User: The target is the RRM domain of Multiple RNA-binding domain-containing protein 1 from Kluyveromyces lactis.

Target sequence: VSIFIKNLNFSTTSQQLTEKFKPFNGFVVAQVKTKPDPKQPGKTLSMGFGFAEFKTKEQANAVISAMEGTILDGHKLQLKLSHR

Starting antibody Fv, numbered sequentially along each chain: VH: EVQLQQSGAELVKPGASVKISCKASGYDITEYPMNWVKQSRGKSLEWIGYIFAEYDDENYNQRFKGKATLTVDKSSSTAYIQLNSLTSEDSAVYYCARMSDYQSYAMAYWGQGTSVTVSS VL: DIVMTQTTSSLSASLGDRVTISCRASQDISNYLNWYQQKPDGTVKLLLYYAKDLQSGVPSRFSGSGSGTDYSLTISNLEPEDIATYYCQQGYTLPLTFGGGTKLEIK

In silico complex, binder last:
Amino acid sequence: VSIFIKNLNFSTTSQQLTEKFKPFNGFVVAQVKTKPDPKQPGKTLSMGFGFAEFKTKEQANAVISAMEGTILDGHKLQLKLSHR
Amino acid sequence: EVQLQQSGAELVKPGASVKISCKASGYDITEYPMNWVKQSRGKSLEWIGYIFAEYDDENYNQRFKGKATLTVDKSSSTAYIQLNSLTSEDSAVYYCARMSDYQSYAMAYWGQGTSVTVSS
Amino acid sequence: DIVMTQTTSSLSASLGDRVTISCRASQDISNYLNWYQQKPDGTVKLLLYYAKDLQSGVPSRFSGSGSGTDYSLTISNLEPEDIATYYCQQGYTLPLTFGGGTKLEIK
């Protein structure tokens, strides 16, 4: 079950996202979505959103309740369940 | 190269509905949100909303709720806006525009625009 | 909603001039401001995002400045292809909103 996470600072990495969500029961994986950097071939830029996957919908909802509106790298996180 | 190709001009009667298409090429339409923007003759640009169908994230300008419905057909790489219960106030050029990201909300690629004329 | 104001609705200038177009937000938008060029044929292009960052393929004679509520687009060394209407747009909060536009004409 996937959580859609938006309003990420461009500097927030997949590693930082993982460390933030890993302590919750049922954690599987977290990633920041990226796009190609037009100014630096072979490099990527953050798209300002990502996802975190959990084993059950109940676990994902608990995470959303706990993390909605918390600050990461100066930005308030916005979370919702995703069909992804 | 990224391109957004919109359907042709529409001349319609009051009370009708119209559906405008925006075909995306050069990228996977599911990877970026698609905005729609209205421009009435001689007026500024007005944001209608966006749809990011891959993640079920969509937002409408409150002024267009009930007027506009945004959809994406992944298999044809086409975004659509449906406008209902048309009046002369809906006469405008309508643009699709790809959103770059959720931080800047910048629209880097635009369609050529579709003129809708509502006449009695 | 955040109101974006471009007080100058039209502006006339000569080739080679430096032109500055202003945009004011009704509240602090923390540099979440984008600039667009609309040519007379209706073609729209992104020029700048995040107040000052130049979009790929846009000439360096375009630049942005400002912070908080007050922002500016500067076009140096004005060229014939710069005949257009310029719009600012805030990306700070939904709904996204545009300024009224500044039409630039060449004398």

Model: All structures and outcomes here come from computation, with no affinity measured.

User: What does VH Asp56→Glu do?

Model: It is predicted to be harmless. This CDR-H2 residue keeps its backbone hydrogen bond to target Lys80 and still rests against target His83. The hydrogen bond to His83 disappears, apparently at little cost. Asp56 stays.

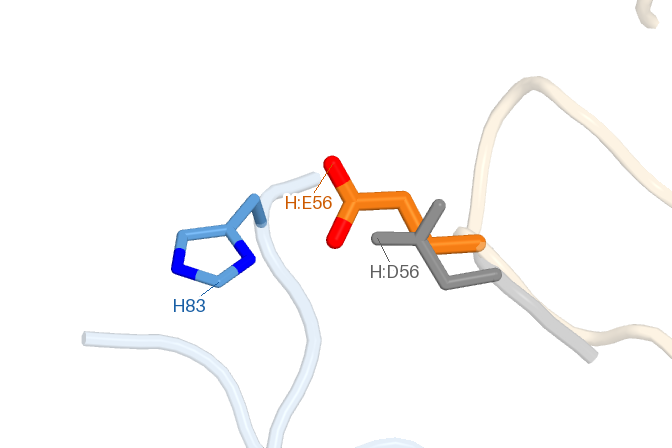
VH Asp56→Glu beside target His83, with the old side chain gray, the new one orange and the target's residues blue. In every panel, a dashed line is a polar contact in that particular model; the text goes by what most predictions agree on, which may be fewer bonds.

User: And VH Asp56→Thr with VH Tyr102→Met?

Model: Expected binding is about the same, so neither is kept. Thr56 loses the same bond to target His83. In CDR-H3, Met102 preserves tyrosine's packing against target Phe4, Lys6 and Phe49 and its backbone bond to Met47, suggesting that a flexible hydrophobic chain can substitute for the ring.

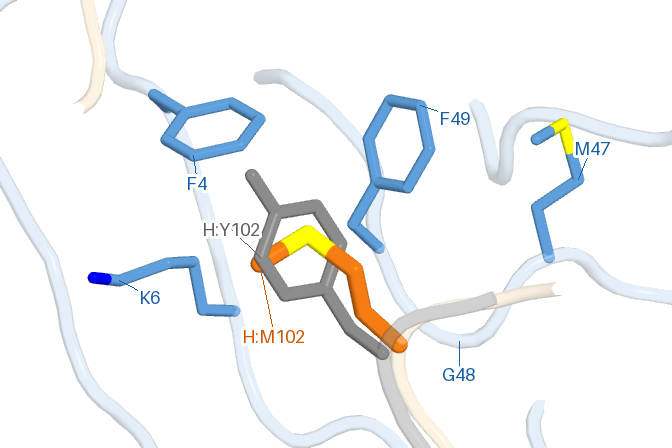
VH Tyr102→Met with target Phe4, Lys6, Met47, Gly48 and Phe49.

User: What about VH Ser104→Thr?

Model: This swap is predicted to stabilize the complex, and it enters the working design. Serine only grazes target Phe10, whereas threonine packs against it, probably thanks to its extra methyl group. Nearby, VH Tyr102 gains contact with target Gly48.

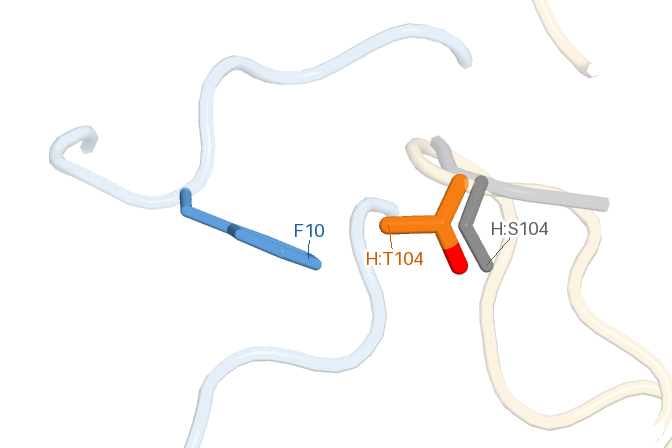
VH Ser104→Thr next to target Phe10.

User: How does VH Tyr102→Phe fare?

Model: The variant is expected to be a weaker binder and is set aside. Removing the hydroxyl leaves the packing on target Phe4, Lys6, Gly48 and Phe49 intact, along with the backbone bond to Met47. The contacts don't explain the drop.

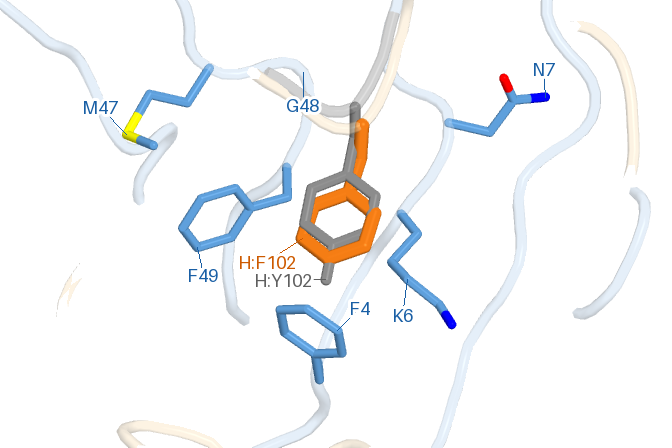
VH Tyr102→Phe with target Phe4, Lys6, Asn7 and Met47 through Phe49.

User: Take VH Tyr32→Gly together with VH Glu54→Phe.

Model: The pair is predicted to be harmful and is dropped. In CDR-H1, Tyr32 lies against target Lys35 and Met47, while glycine only brushes Met47. VH Asp101 also loses its salt bridge to Lys35. Phe54 reaches target Arg84, where glutamate has no lasting contact, but that may not repay the lost packing.

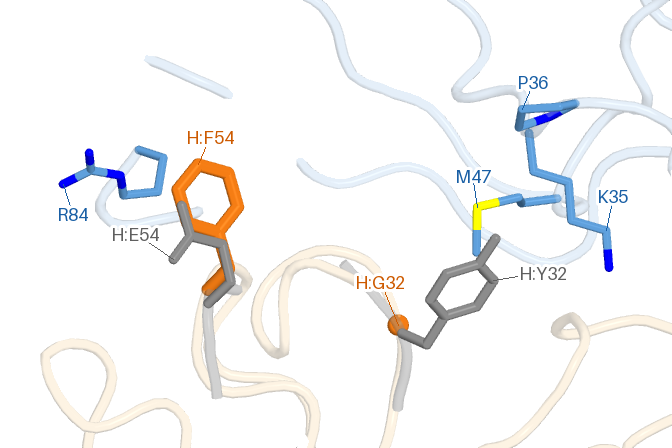
VH Glu54→Phe and Tyr32→Gly with target Lys35, Pro36, Met47 and Arg84.

User: What happens with VH Tyr55→Val and VH Thr104→Val?

Model: They are predicted to destabilize the complex, so the working design stands. Val55 keeps target Phe4 but trades Phe49 for Phe51, and Val104 hardly reaches Phe10. Hydrogen bonds to target Lys35 and Lys39 also go. A small side chain may cover the aromatic patch poorly, though either swap could be responsible.

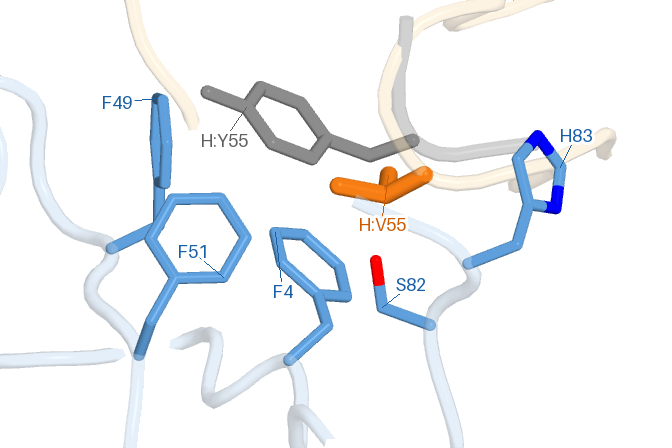
VH Tyr55→Val with target Phe4, Phe49, Phe51, Ser82 and His83.

User: And VH Tyr102→Phe combined with VH Gln103→Ser?

Model: Together they are predicted to be harmless, and neither is adopted. Phe102 loses target Phe4. Ser103 gives up glutamine's packing on target Asn9 and His75, but hydrogen-bonds to the backbone of Leu8 as well as Phe10. That extra bond may offset the cost of phenylalanine.

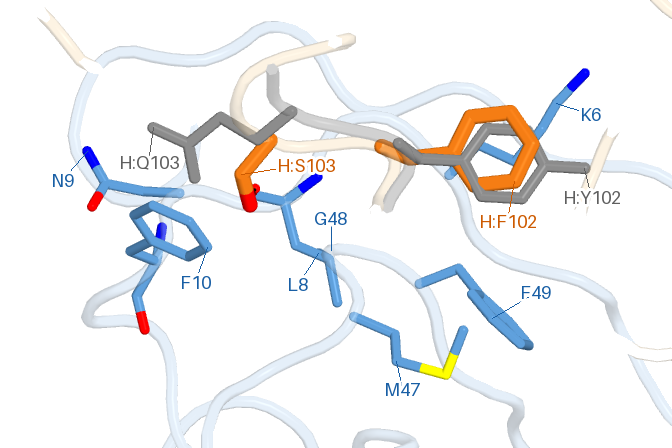
VH Tyr102→Phe and Gln103→Ser with target Lys6, Leu8 through Phe10 and Met47 through Phe49.

User: What does VH Gln103→Ser do alone?

Model: Predicted stability hardly changes, and Gln103 remains. Serine makes the same two bonds to the target backbone, and VL Tyr32 gains contacts with target Asn9 and His75. However, VH Tyr32 and Asp101 let go of target Lys35, so gains and losses may cancel.

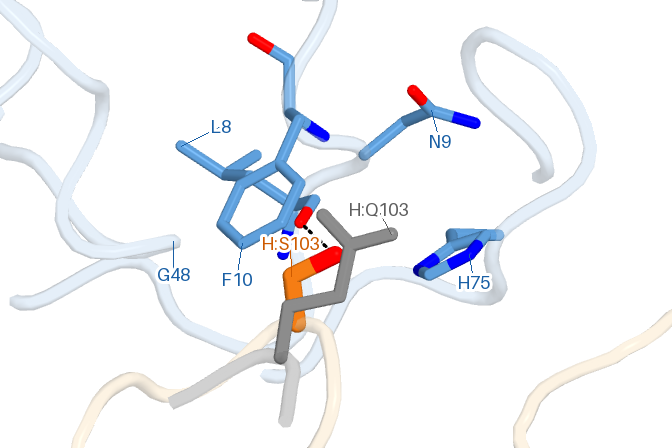
VH Gln103→Ser with target Leu8, Asn9, Phe10, Gly48 and His75.

User: How about VH Asp101→Met with VH Gln103→Val?

Model: A much weaker binder is expected, and the variant is discarded. No reliable binding arrangement emerges, so its contacts are unknown. Methionine cannot form aspartate's salt bridge to target Lys35, and valine's side chain cannot hydrogen-bond to the backbone of target Phe10. Losing both polar groups is a plausible cause.

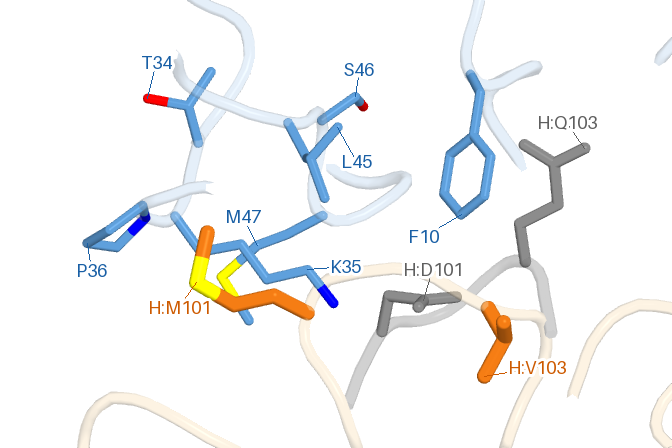
VH Asp101→Met and Gln103→Val, laid onto the earlier design's pose, near target Phe10, Lys35 and Met47.

User: What about VH Asn59→Gly?

Model: It is predicted to be harmless, and it is not carried forward. This CDR-H2 asparagine only skims target Lys6 and glycine makes no lasting contact, so there seems little to lose.

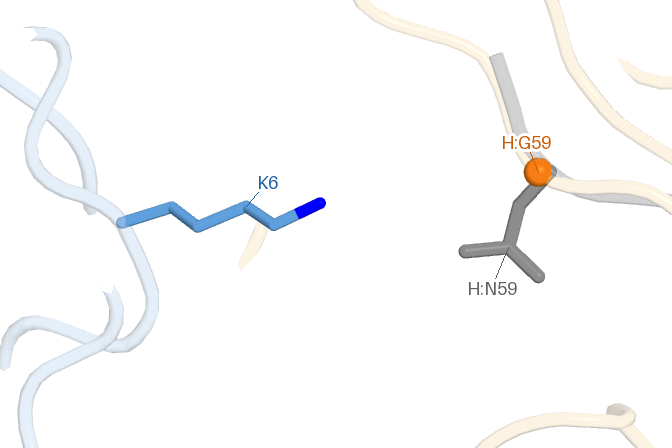
VH Asn59→Gly near target Lys6.

User: And VH Gln103→Ser with VL Tyr32→Gln?

Model: This pair is predicted to stabilize the complex greatly, and both join the working design. In CDR-L1, tyrosine scarcely meets target His75, whereas glutamine packs against it and hydrogen-bonds to both His75 and Asn7. Ser103 again binds the backbone of target Leu8 and Phe10.

The binder also shifts. VH Tyr102 gains a backbone bond to target Asn7, and VH Tyr105 packs on Asn7 and bonds to target Gln78, while polar links to target Lys35 and one to Lys80 are lost. Since Ser103 alone is neutral, the gain appears to need VL Gln32, whose amide can both donate and accept hydrogen bonds. The two may cooperate.

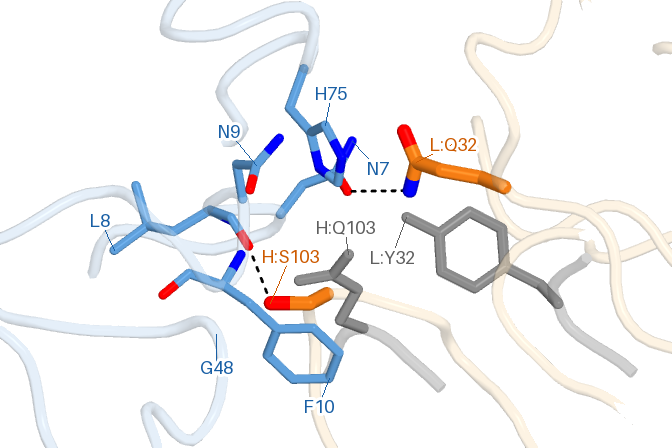
VH Gln103→Ser and VL Tyr32→Gln with target Asn7 through Phe10, Gly48 and His75.

User: What do VH Thr104→Tyr and VL Gly91→Asn do?

Model: They are predicted to be very harmful and are left out. In the working design, Thr104 now has no stable target contact, and Gly91 in CDR-L3 just grazes target Asn7. The variant cannot be placed with confidence. Both swaps add bulk, so crowding is possible, but no contacts confirm it.

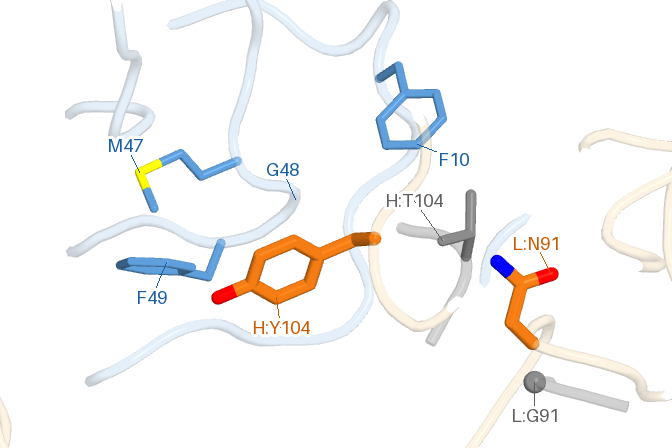
VH Thr104→Tyr and VL Gly91→Asn with target Phe10, Met47, Gly48 and Phe49.

User: How do VH Ala53→Gln and VH Tyr102→Pro fare?

Model: They are predicted to destabilize the complex severely, so neither stays. Again there is no dependable pose. Ala53 has no steady hold on the target, but Tyr102 packs broadly and makes backbone bonds to target Asn7 and Met47. Proline lacks a backbone NH and restricts the loop, making it the likelier culprit, although it is not tested alone.

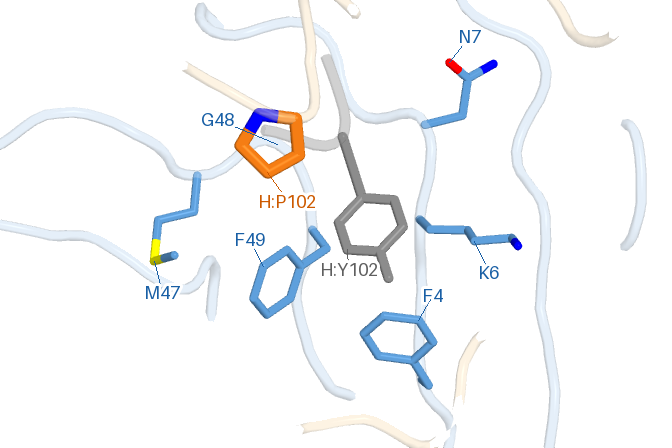
VH Tyr102→Pro with target Phe4, Lys6, Asn7 and Met47 through Phe49.

User: What about VH Ala53→Leu with VH Tyr102→Phe?

Model: This variant is expected to be a stronger binder and becomes the working design. Phe102 keeps both backbone bonds and its packing on target Lys6, Gly48 and Phe49. It releases target Phe4, which VH Phe52 picks up, and VH Asp57 stops packing on target Lys80.

Leu53, like alanine, makes no steady target contact, so any effect is probably indirect. Phe102 is harmful or neutral in earlier variants, and neither swap can take the credit alone.

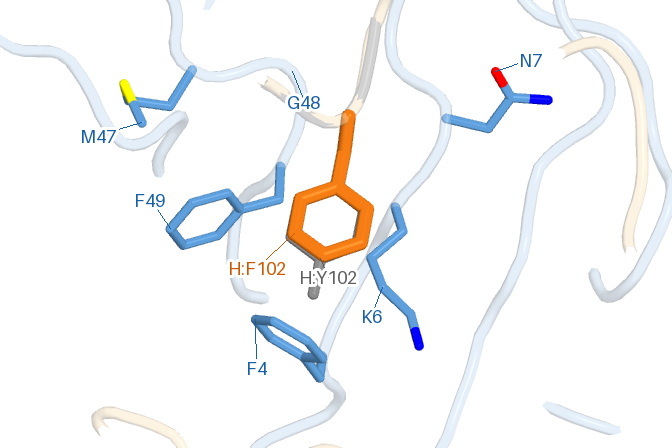
VH Tyr102→Phe with target Phe4, Lys6, Asn7, Met47, Gly48 and Phe49.

User: And VH Tyr55→Trp with VH Ser100→Tyr?

Model: The combination is predicted to be harmful and is not kept. Trp55 retains tyrosine's contacts with target Phe4, Phe49, Phe51 and Arg84 and adds Lys33. In CDR-H3, Tyr100 loses serine's faint touch on target Met47. These changes don't clearly account for the decline.

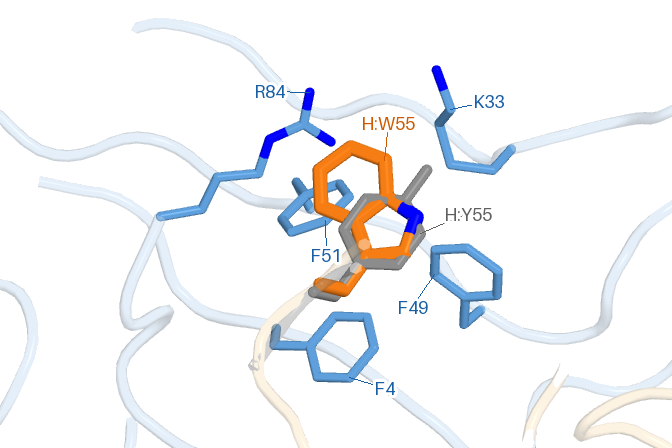
VH Tyr55→Trp with target Phe4, Lys33, Phe49, Phe51 and Arg84.

User: What does VL Leu94→Gln do?

Model: Expected binding stays about level, and Leu94 remains. Glutamine turns a glancing CDR-L3 contact with target Gln78 into a hydrogen bond, but VL Gln32 loses its bond to target His75, perhaps an even trade.

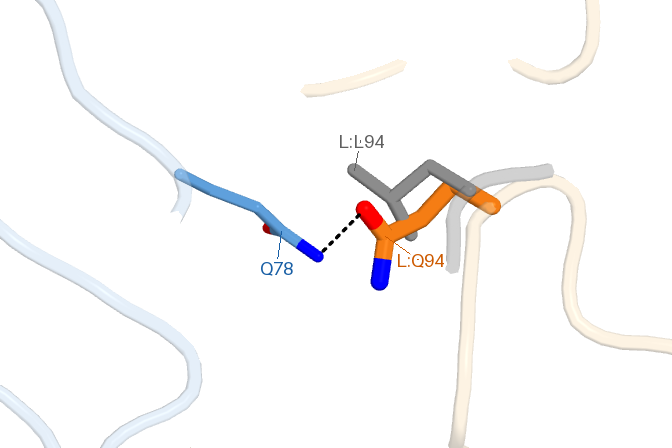
VL Leu94→Gln beside target Gln78.

User: And VH Ser100→Tyr with VL Leu94→Gln?

Model: This pair is predicted to destabilize the complex and is set aside. Gln94 again bonds to target Gln78, while Tyr100 leaves target Met47 and only brushes Lys35 and Leu45. Because Gln94 alone is neutral and both Tyr100 variants lose ground, the tyrosine is the likely cause, perhaps through bulk that finds no useful packing.

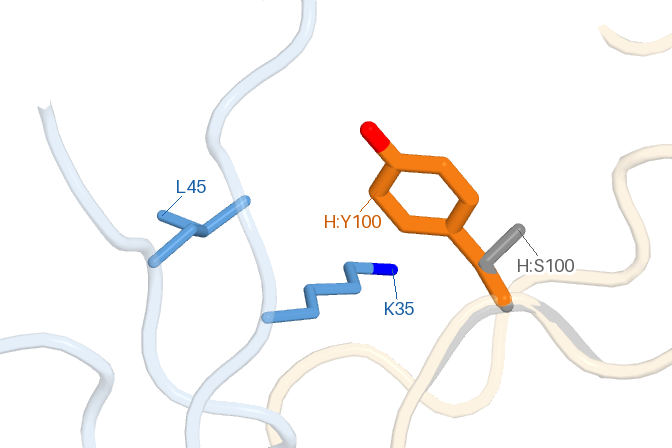
VH Ser100→Tyr near target Lys35 and Leu45.

User: Which design comes out best, and what does this target want?

Model: The best carries VH Ala53→Leu, Tyr102→Phe, Gln103→Ser and Ser104→Thr, plus VL Tyr32→Gln. Its interface is modelled with confidence, and it is expected to bind far more strongly than the starting design.

Final sequence: VH: EVQLQQSGAELVKPGASVKISCKASGYDITEYPMNWVKQSRGKSLEWIGYIFLEYDDENYNQRFKGKATLTVDKSSSTAYIQLNSLTSEDSAVYYCARMSDFSTYAMAYWGQGTSVTVSS VL: DIVMTQTTSSLSASLGDRVTISCRASQDISNQLNWYQQKPDGTVKLLLYYAKDLQSGVPSRFSGSGSGTDYSLTISNLEPEDIATYYCQQGYTLPLTFGGGTKLEIK

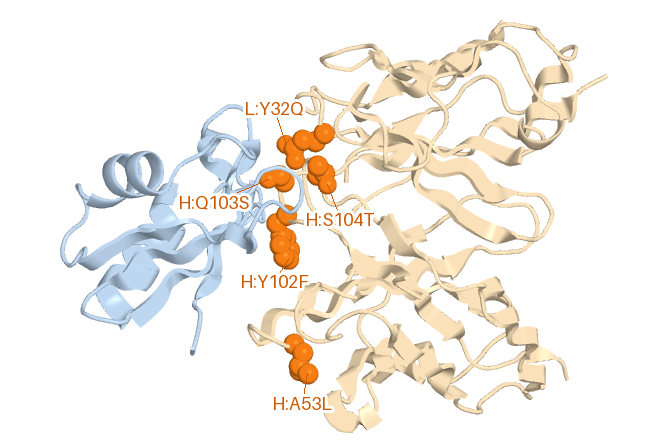
The whole final complex, with the target pale blue, the binder pale orange and the side chains that differ from the start as orange spheres.

The predictions favor aromatic side chains at VH 52, 55 and 102, which together cover target Phe4, Phe49 and Phe51, with the backbone of VH 102 free to bond to target Asn7 and Met47. Alongside them, VH Asp57 pairs with target Lys6 and Lys80, and VH Tyr32 and Asp101 rest against target Met47.

Along the target's Asn7 to Phe10 loop and His75, they favor compact or hydrogen-bonding side chains: serine at VH 103 together with glutamine at VL 32, and threonine at VH 104. VH Tyr105 and VL Tyr50 add hydrogen bonds to target Gln78 and to Asn9 and His75, respectively. VH 56, VH 59 and VL 94 look tolerant.

The predictions argue against tyrosine at VH 100. With less certainty, since these swaps come in pairs, they also discourage proline at VH 102, shrinking VH Tyr32 or Tyr55, making both VH 101 and 103 hydrophobic, and enlarging VH 104 and VL 91 together.